# Supplementary Note: Stepwise Mutation of a Nanobody against a Putative NAD(P)H Nitroreductase

The target is a putative NAD(P)H nitroreductase from Gammaproteobacteria.

Target sequence: MDALHALHTRSSANLLCEPGPSKLQIDNIVKAGLRACDHRCLRPWRYLIIQGSARDSFGDLMVDVLQARDGAALDEKTKEKVKGKPQRAPTILVVIAKLTPHPSVPEIEQLLSAGASAQMMMTAAYAQGVGAIWRSGGIMFEEGLRQGLGLSENERLIGFIYLGTPKVSKPAPELDPDDFLSAWPAIPD

Starting nanobody, numbered sequentially along the chain: EVQLQESGGGLVQAGGSLRLSCAASGRTVLIYGMGWFRQAPGKEREFVAEIILSDGSTYYADSVKGRFTISRDNAKNTVYLQMNSLKPEDTAVYYCAARDFFFPEDLYWGQGTQVTVSS

All structures and binding effects reported here are computed, not measured; however plausible, they remain predictions.

## 1. Leu30→Gln

Leu30→Gln seems to leave the predicted affinity intact, and the starting design remains the baseline. Leu30, in CDR1, only grazes the target's Lys81 and Val82, and Gln30 holds no lasting contact at all. The modelled pose shifts: Arg27 of the binder gives up its hydrogen bond to the target's Thr78 and forms a salt bridge with Asp70, while Glu1 loses its salt bridge with Lys81. A side chain that contributes so little can probably be exchanged at little cost.

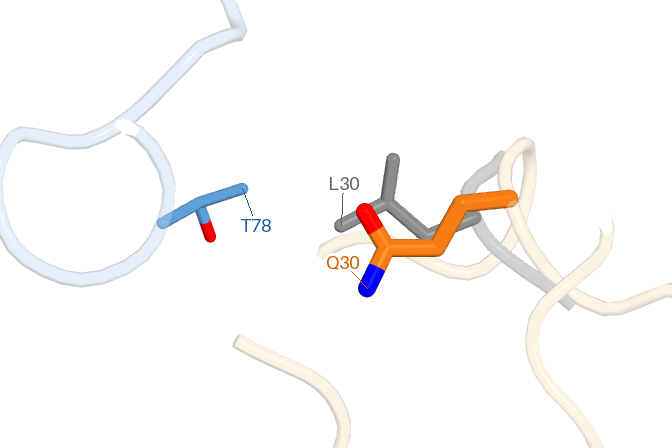
Leu30→Gln beside the target's Thr78, with the old binder laid onto the new pose; the old side chain is gray, the new one orange and the target's residues blue. In every panel, a dashed line is a polar contact in that particular model; the text counts only contacts that most of the models share.

## 2. Arg27→Lys/Val29→Ile/Glu105→Tyr/Asp106→Val

With Arg27→Lys/Val29→Ile/Glu105→Tyr/Asp106→Val, the binder is predicted to bind far less tightly, so the baseline stands. In the baseline, Arg27 lies against the target's Lys77, Thr78 and Lys81, and Val29 makes a backbone hydrogen bond to Arg69. In CDR3, Glu105 pairs with the target's Arg135 and Asp106 with Arg88. The variant's placement is too uncertain for its new contacts to be read. Removing two acids that face arginines is a likely contributor, but the four mutations cannot be separated.

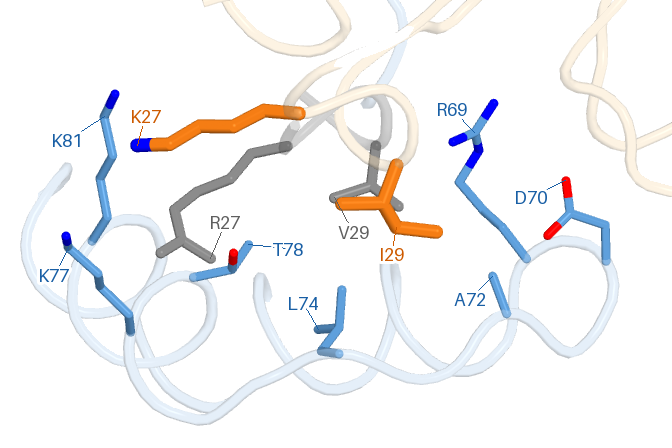
Arg27→Lys and Val29→Ile near the target's Arg69, Asp70, Lys77, Thr78 and Lys81.

## 3. Asp106→Ser

The Asp106→Ser variant is predicted to bind the target worse, and the baseline is kept. Asp106, in CDR3, forms a salt bridge with the target's Arg88; Ser106 has no stable partner there. Nearby, the binder's Phe101 also loses its packing against Arg69. The simplest inference is electrostatic: serine is small and uncharged, so it cannot replace the attraction between aspartate and arginine.

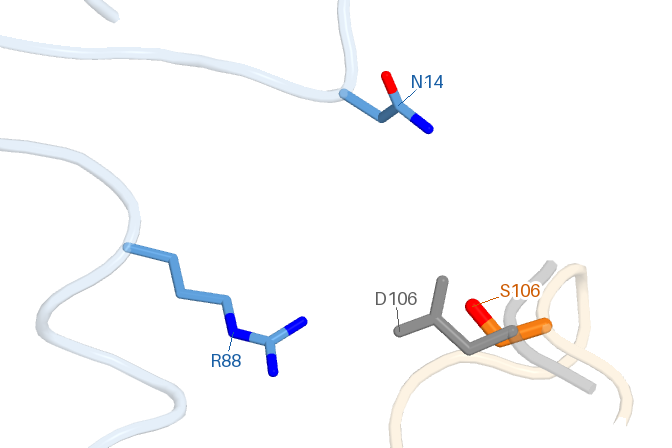
Asp106→Ser near the target's Asn14 and Arg88.

## 4. Pro104→Tyr

Pro104→Tyr vs. the baseline (predicted binding): advantage to the variant, which becomes the new baseline. Pro104, in CDR3, rests on the target's Ser136 and Gly137. Tyr104 keeps both contacts and extends to Gly138. It also adds two hydrogen bonds, one between its own backbone and that of Ser136, the other from its side chain to the backbone of Gly138. A larger side chain that can also hydrogen-bond probably makes better use of this glycine-containing loop.

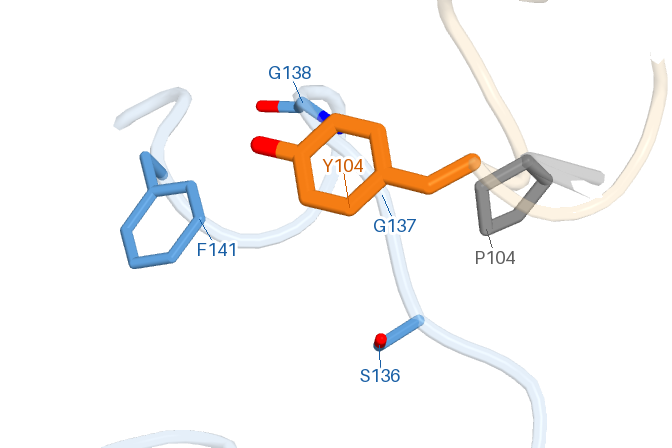
Pro104→Tyr near the target's Ser136, Gly137, Gly138 and Phe141.

## 5. Val29→Ala/Met34→Thr/Asp55→Asn/Tyr104→Pro

In terms of predicted binding to the target, Val29→Ala/Met34→Thr/Asp55→Asn/Tyr104→Pro presumably makes the binder inferior to the baseline, which is retained. Pro104 falls back to packing on the target's Ser136 and Gly137, without either hydrogen bond made by Tyr104. Ala29 keeps the backbone hydrogen bond to Arg69 but loses Val29's packing on Leu66 and Leu74. Positions 34 and 55 have no lasting target contact before or after. The loss of Tyr104 fits the preference seen in step 4, though the share of the other mutations stays unresolved.

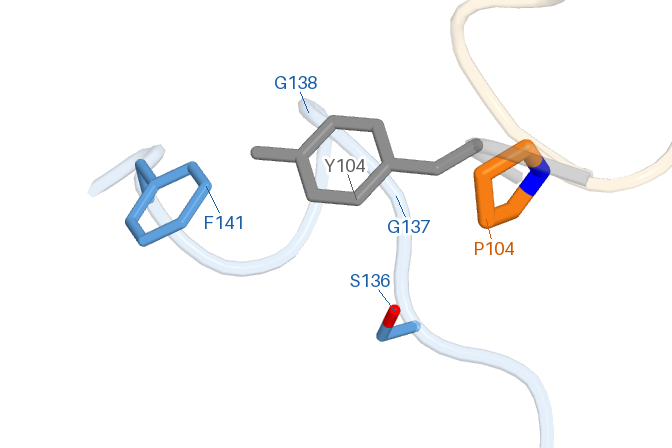
Tyr104→Pro near the target's Ser136, Gly137, Gly138 and Phe141.

## 6. Phe102→Glu

The Phe102→Glu variant is predicted to bind much less strongly, and the baseline does not change. Phe102, in CDR3, is surrounded by the target's Met62, Leu66, Val82, Lys85 and Ile139. Glu102 gains a salt bridge with Lys85 but loses Met62 and Ile139. The new ion pair evidently does not compensate in the prediction, presumably because a charged side chain is poorly suited to a largely hydrophobic site.

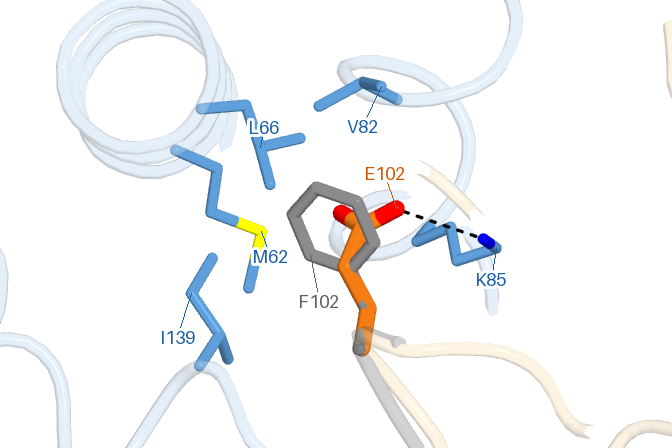
Phe102→Glu among the target's Met62, Leu66, Val82, Lys85 and Ile139.

## 7. Phe101→Lys

Phe101→Lys seems to diminish affinity greatly, according to the prediction, so the baseline carries on. Phe101, in CDR3, packs on the target's Leu66, Arg69, Gly138, Ile139 and Glu142, and its backbone hydrogen-bonds with that of Gly138 and Ile139. Lys101 keeps only the Gly138 backbone bond. The pose moves, and the binder's Asp100 loses its salt bridge with the target's Lys85. Lysine gives up the aromatic packing and brings a positive charge close to Arg69, a probable source of repulsion.

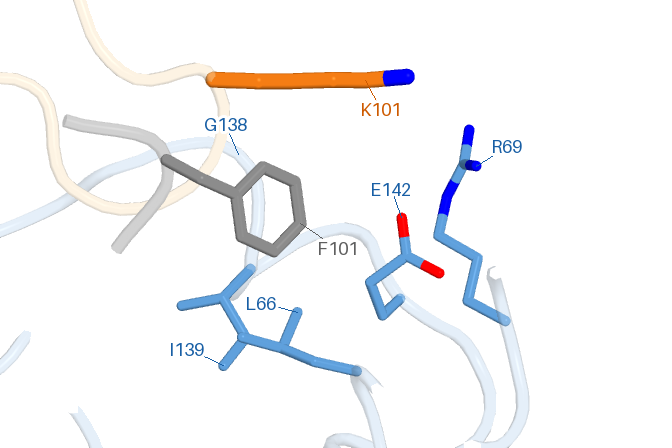
Phe101→Lys near the target's Leu66, Arg69, Gly138, Ile139 and Glu142.

## 8. Phe103→Arg

With Phe103→Arg, the binder is predicted to bind far less tightly; the baseline remains in place. Phe103, in CDR3, packs on the target's Lys85, Arg135 and Tyr162. The model does not settle on a reliable position for the variant, so the contacts of Arg103 are unknown. Because two of the three residues around Phe103 are positively charged, repulsion of the incoming arginine is a reasonable inference.

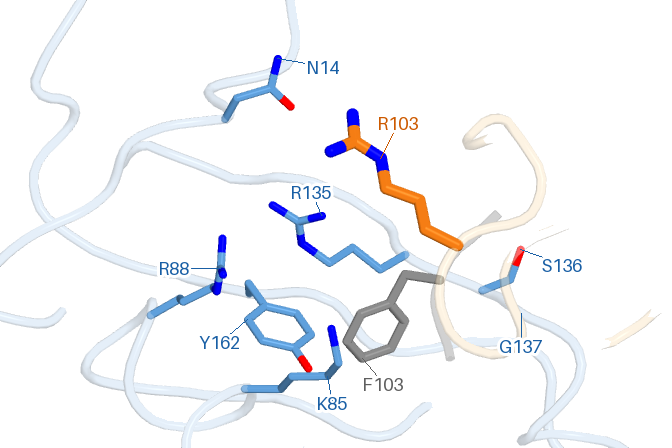
Phe103→Arg near the target's Lys85, Arg88, Arg135, Ser136 and Tyr162.

## 9. Leu30→Gly/Phe101→Tyr/Phe103→Tyr/Tyr104→Glu

The Leu30→Gly/Phe101→Tyr/Phe103→Tyr/Tyr104→Glu variant is predicted to bind the target much worse, and the baseline is unchanged. The mutations affect the marginal Leu30, Phe101 beside the target's Arg69 and Ile139, Phe103 beside Lys85, Arg135 and Tyr162, and Tyr104 on the stretch from Ser136 to Gly138. No trustworthy pose emerges, so it is unclear which of these contacts survive. Losing Tyr104 may contribute, but nothing here isolates it from the other three.

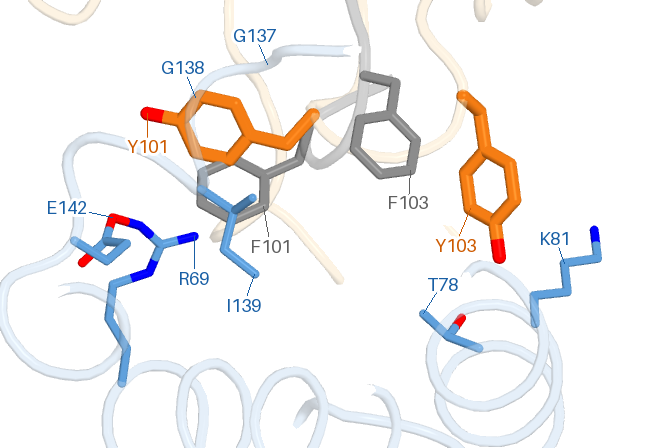
Phe101→Tyr and Phe103→Tyr near the target's Arg69, Gly137, Gly138, Ile139 and Glu142.

## 10. Phe102→Tyr

Phe102→Tyr vs. the baseline (predicted binding): advantage to the baseline. The pose shifts, and Tyr102 packs on the target's Leu66, Ile139 and Glu142, no longer reaching Met62, Val82 or Lys85. It gains backbone hydrogen bonds with Gly138 and Ile139, and the binder's Arg27 pairs with Asp70. Against this, Val29 loses its backbone bond to Arg69, and Asp100 its salt bridge with Lys85. Tyrosine's added polarity probably suits this greasy site less well than phenylalanine.

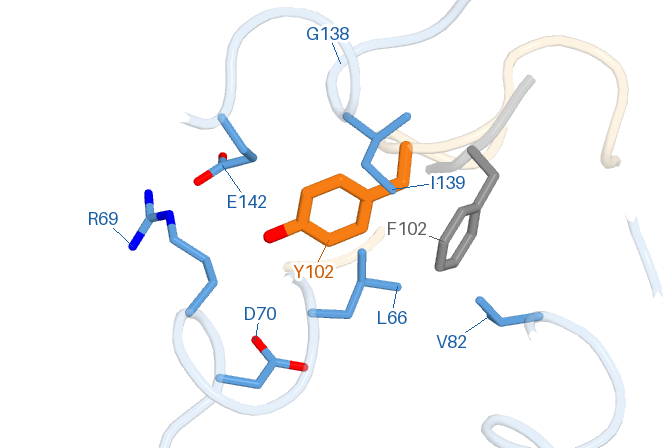
Phe102→Tyr near the target's Leu66, Val82, Gly138, Ile139 and Glu142.

## 11. Leu30→Val/Phe101→Arg/Glu105→Ser/Asp106→Asn

In terms of predicted binding to the target, Leu30→Val/Phe101→Arg/Glu105→Ser/Asp106→Asn presumably makes the binder far inferior to the baseline, which stays. In the baseline, Glu105 forms a salt bridge with the target's Arg135, Asp106 pairs with both Arg88 and Arg135, and Phe101 packs beside Arg69. The variant has no dependable pose. It removes two negative charges facing arginines and adds a positive one near a third, so unfavorable electrostatics are a likely factor, though the individual contributions remain open.

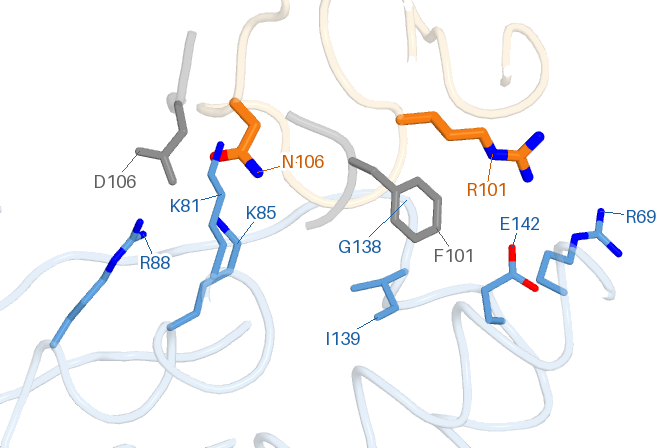
Phe101→Arg and Asp106→Asn near the target's Arg69, Lys85, Arg88, Gly138 and Ile139.

## 12. Tyr104→Leu

The Tyr104→Leu variant is predicted to bind less strongly, leaving the baseline as it was. Leu104 touches only the target's Gly137. Gone are the packing on Ser136 and Gly138, the backbone bond with Ser136 and the side-chain hydrogen bond to the backbone of Gly138. Leucine is hydrophobic but has no polar group with which to replace that last bond, which may explain part of the loss.

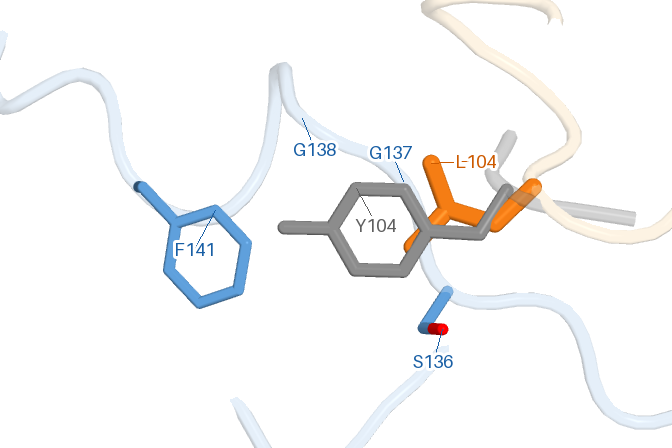
Tyr104→Leu near the target's Ser136, Gly137, Gly138 and Phe141.

## 13. Val29→Pro/Phe101→Tyr/Phe102→Tyr/Phe103→Arg

Val29→Pro/Phe101→Tyr/Phe102→Tyr/Phe103→Arg seems to diminish affinity greatly, again as a prediction, and the baseline holds. Three neighboring CDR3 aromatics change at once, along with Val29, which packs on the target's Leu66 and Leu74 and bonds through its backbone to Arg69. The modelled placement is unreliable, so no new contacts can be described. Phe102→Tyr and Phe103→Arg are each predicted to be harmful alone, in steps 10 and 8, which agrees with this result; the effects of the other two mutations are unknown.

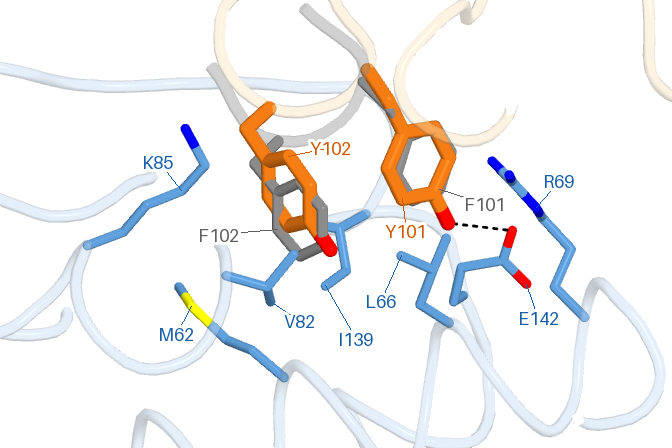
Phe101→Tyr and Phe102→Tyr near the target's Met62, Leu66, Arg69, Val82 and Ile139.

## 14. Arg27→Leu/Phe102→Met/Phe103→Tyr/Glu105→Asp

With Arg27→Leu/Phe102→Met/Phe103→Tyr/Glu105→Asp, the binder is predicted to bind more tightly, and it becomes the new baseline. Leu27 packs on the target's Lys77, Thr78 and Lys81 without arginine's positive charge. Met102 keeps most of Phe102's contacts, losing only Val82. Tyr103 retains Lys85, Arg135 and Tyr162, adds Met62, Ser136 and Phe160, and hydrogen-bonds to Tyr162. Asp105 preserves the salt bridge with Arg135. The binder's Leu30 now packs on Thr78, Lys81 and Val82. Tyr103's wider contacts may help, but the gain belongs to the four mutations together.

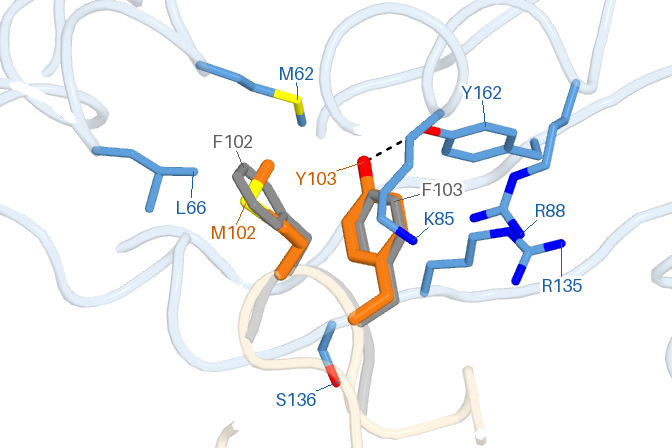
Phe102→Met and Phe103→Tyr near the target's Met62, Leu66, Lys85, Arg135 and Tyr162.

## 15. Tyr108→Trp

The Tyr108→Trp variant is predicted to bind the target better, and it replaces the baseline. Tyr108, near the end of CDR3, packs on the target's Lys81, whereas Trp108 scarcely meets it. The one gain elsewhere is a backbone hydrogen bond between the binder's Phe101 and the target's Ile139. The direct contacts of residue 108 do not explain the improvement, and its cause remains unclear.

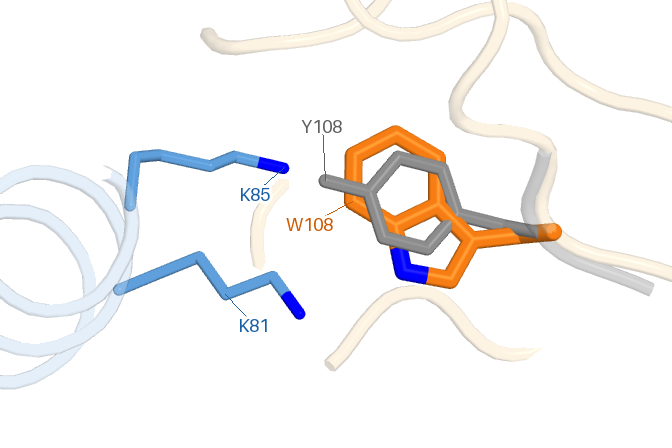
Tyr108→Trp near the target's Lys81 and Lys85.

## 16. Leu30→Val

Leu30→Val vs. the baseline (predicted binding): advantage to the baseline, which is retained. Leu30 now packs firmly on the target's Thr78, Lys81 and Val82, unlike in step 1, where it was marginal. Val30 makes only glancing contact with Leu66, Thr78 and Val82. Valine's smaller side chain probably fills this space less well.

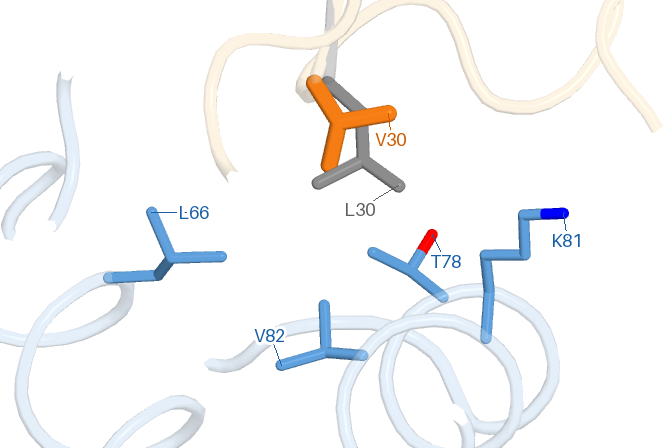
Leu30→Val near the target's Leu66, Thr78, Lys81 and Val82.

## 17. Tyr103→Asn

In terms of predicted binding to the target, Tyr103→Asn presumably makes the binder inferior to the baseline, which is kept. Tyr103 packs on the target's Met62, Lys85, Arg135, Ser136, Phe160 and Tyr162 and hydrogen-bonds to Tyr162. Asn103 lightly touches Lys85, Arg88, Arg135, Ser136 and Gly137, and the bond to Tyr162 is gone. Asparagine is polar but small and not aromatic, so it likely cannot replace tyrosine's broad packing.

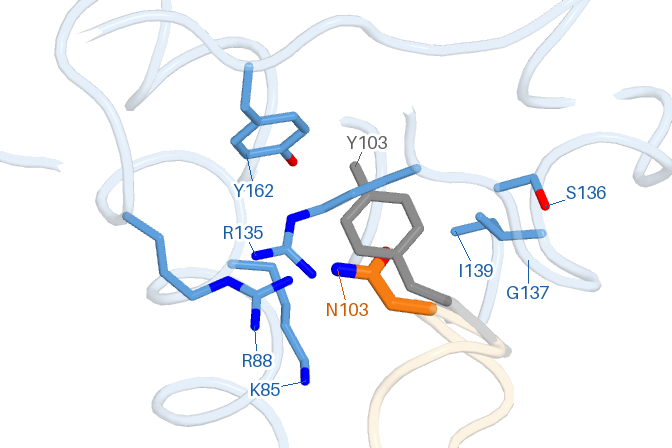
Tyr103→Asn near the target's Lys85, Arg88, Arg135, Ser136 and Tyr162.

## Best design and what the target favors

The best design overall is the one from step 15, predicted to bind far better than the start. It carries Arg27→Leu, Phe102→Met, Phe103→Tyr, Pro104→Tyr, Glu105→Asp and Tyr108→Trp.

Final nanobody: EVQLQESGGGLVQAGGSLRLSCAASGLTVLIYGMGWFRQAPGKEREFVAEIILSDGSTYYADSVKGRFTISRDNAKNTVYLQMNSLKPEDTAVYYCAARDFMYYDDLWWGQGTQVTVSS

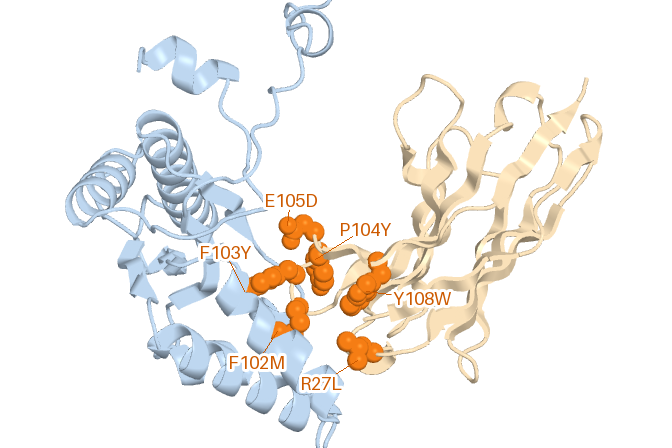
The whole final complex, with the target in pale blue, the binder in pale orange and the side chains that differ from the start as orange spheres.

The predictions favor a CDR3 that presents hydrophobic and aromatic residues flanked by acids. Position 101 favors phenylalanine over lysine beside the target's Arg69; tyrosine there is untested alone. Position 102 needs a hydrophobic side chain among Met62, Leu66 and Ile139: phenylalanine outperforms tyrosine and glutamate, and methionine is accepted within a favorable combination. Position 103 suits a large aromatic, with arginine and asparagine both disfavored. Position 104 favors tyrosine over proline or leucine, consistent with its hydrogen bonds along the stretch from Ser136 to Gly138.

Acids at 105 and 106 face the target's Arg88 and Arg135. Only the loss of Asp106 is tested alone, and it is predicted to be harmful; the case for an acid at 105 rests on combinations. In CDR1, leucine at 30 matters once it packs against Thr78, Lys81 and Val82, while leucine at 27 is supported only as part of a group. Tryptophan at 108 is favored for reasons the contacts do not show.

What the predictions advise against is added positive charge near Arg69, Lys85 and Arg135, charge or extra polarity in the hydrophobic site around residue 102, and small replacements where a broad side chain already packs well.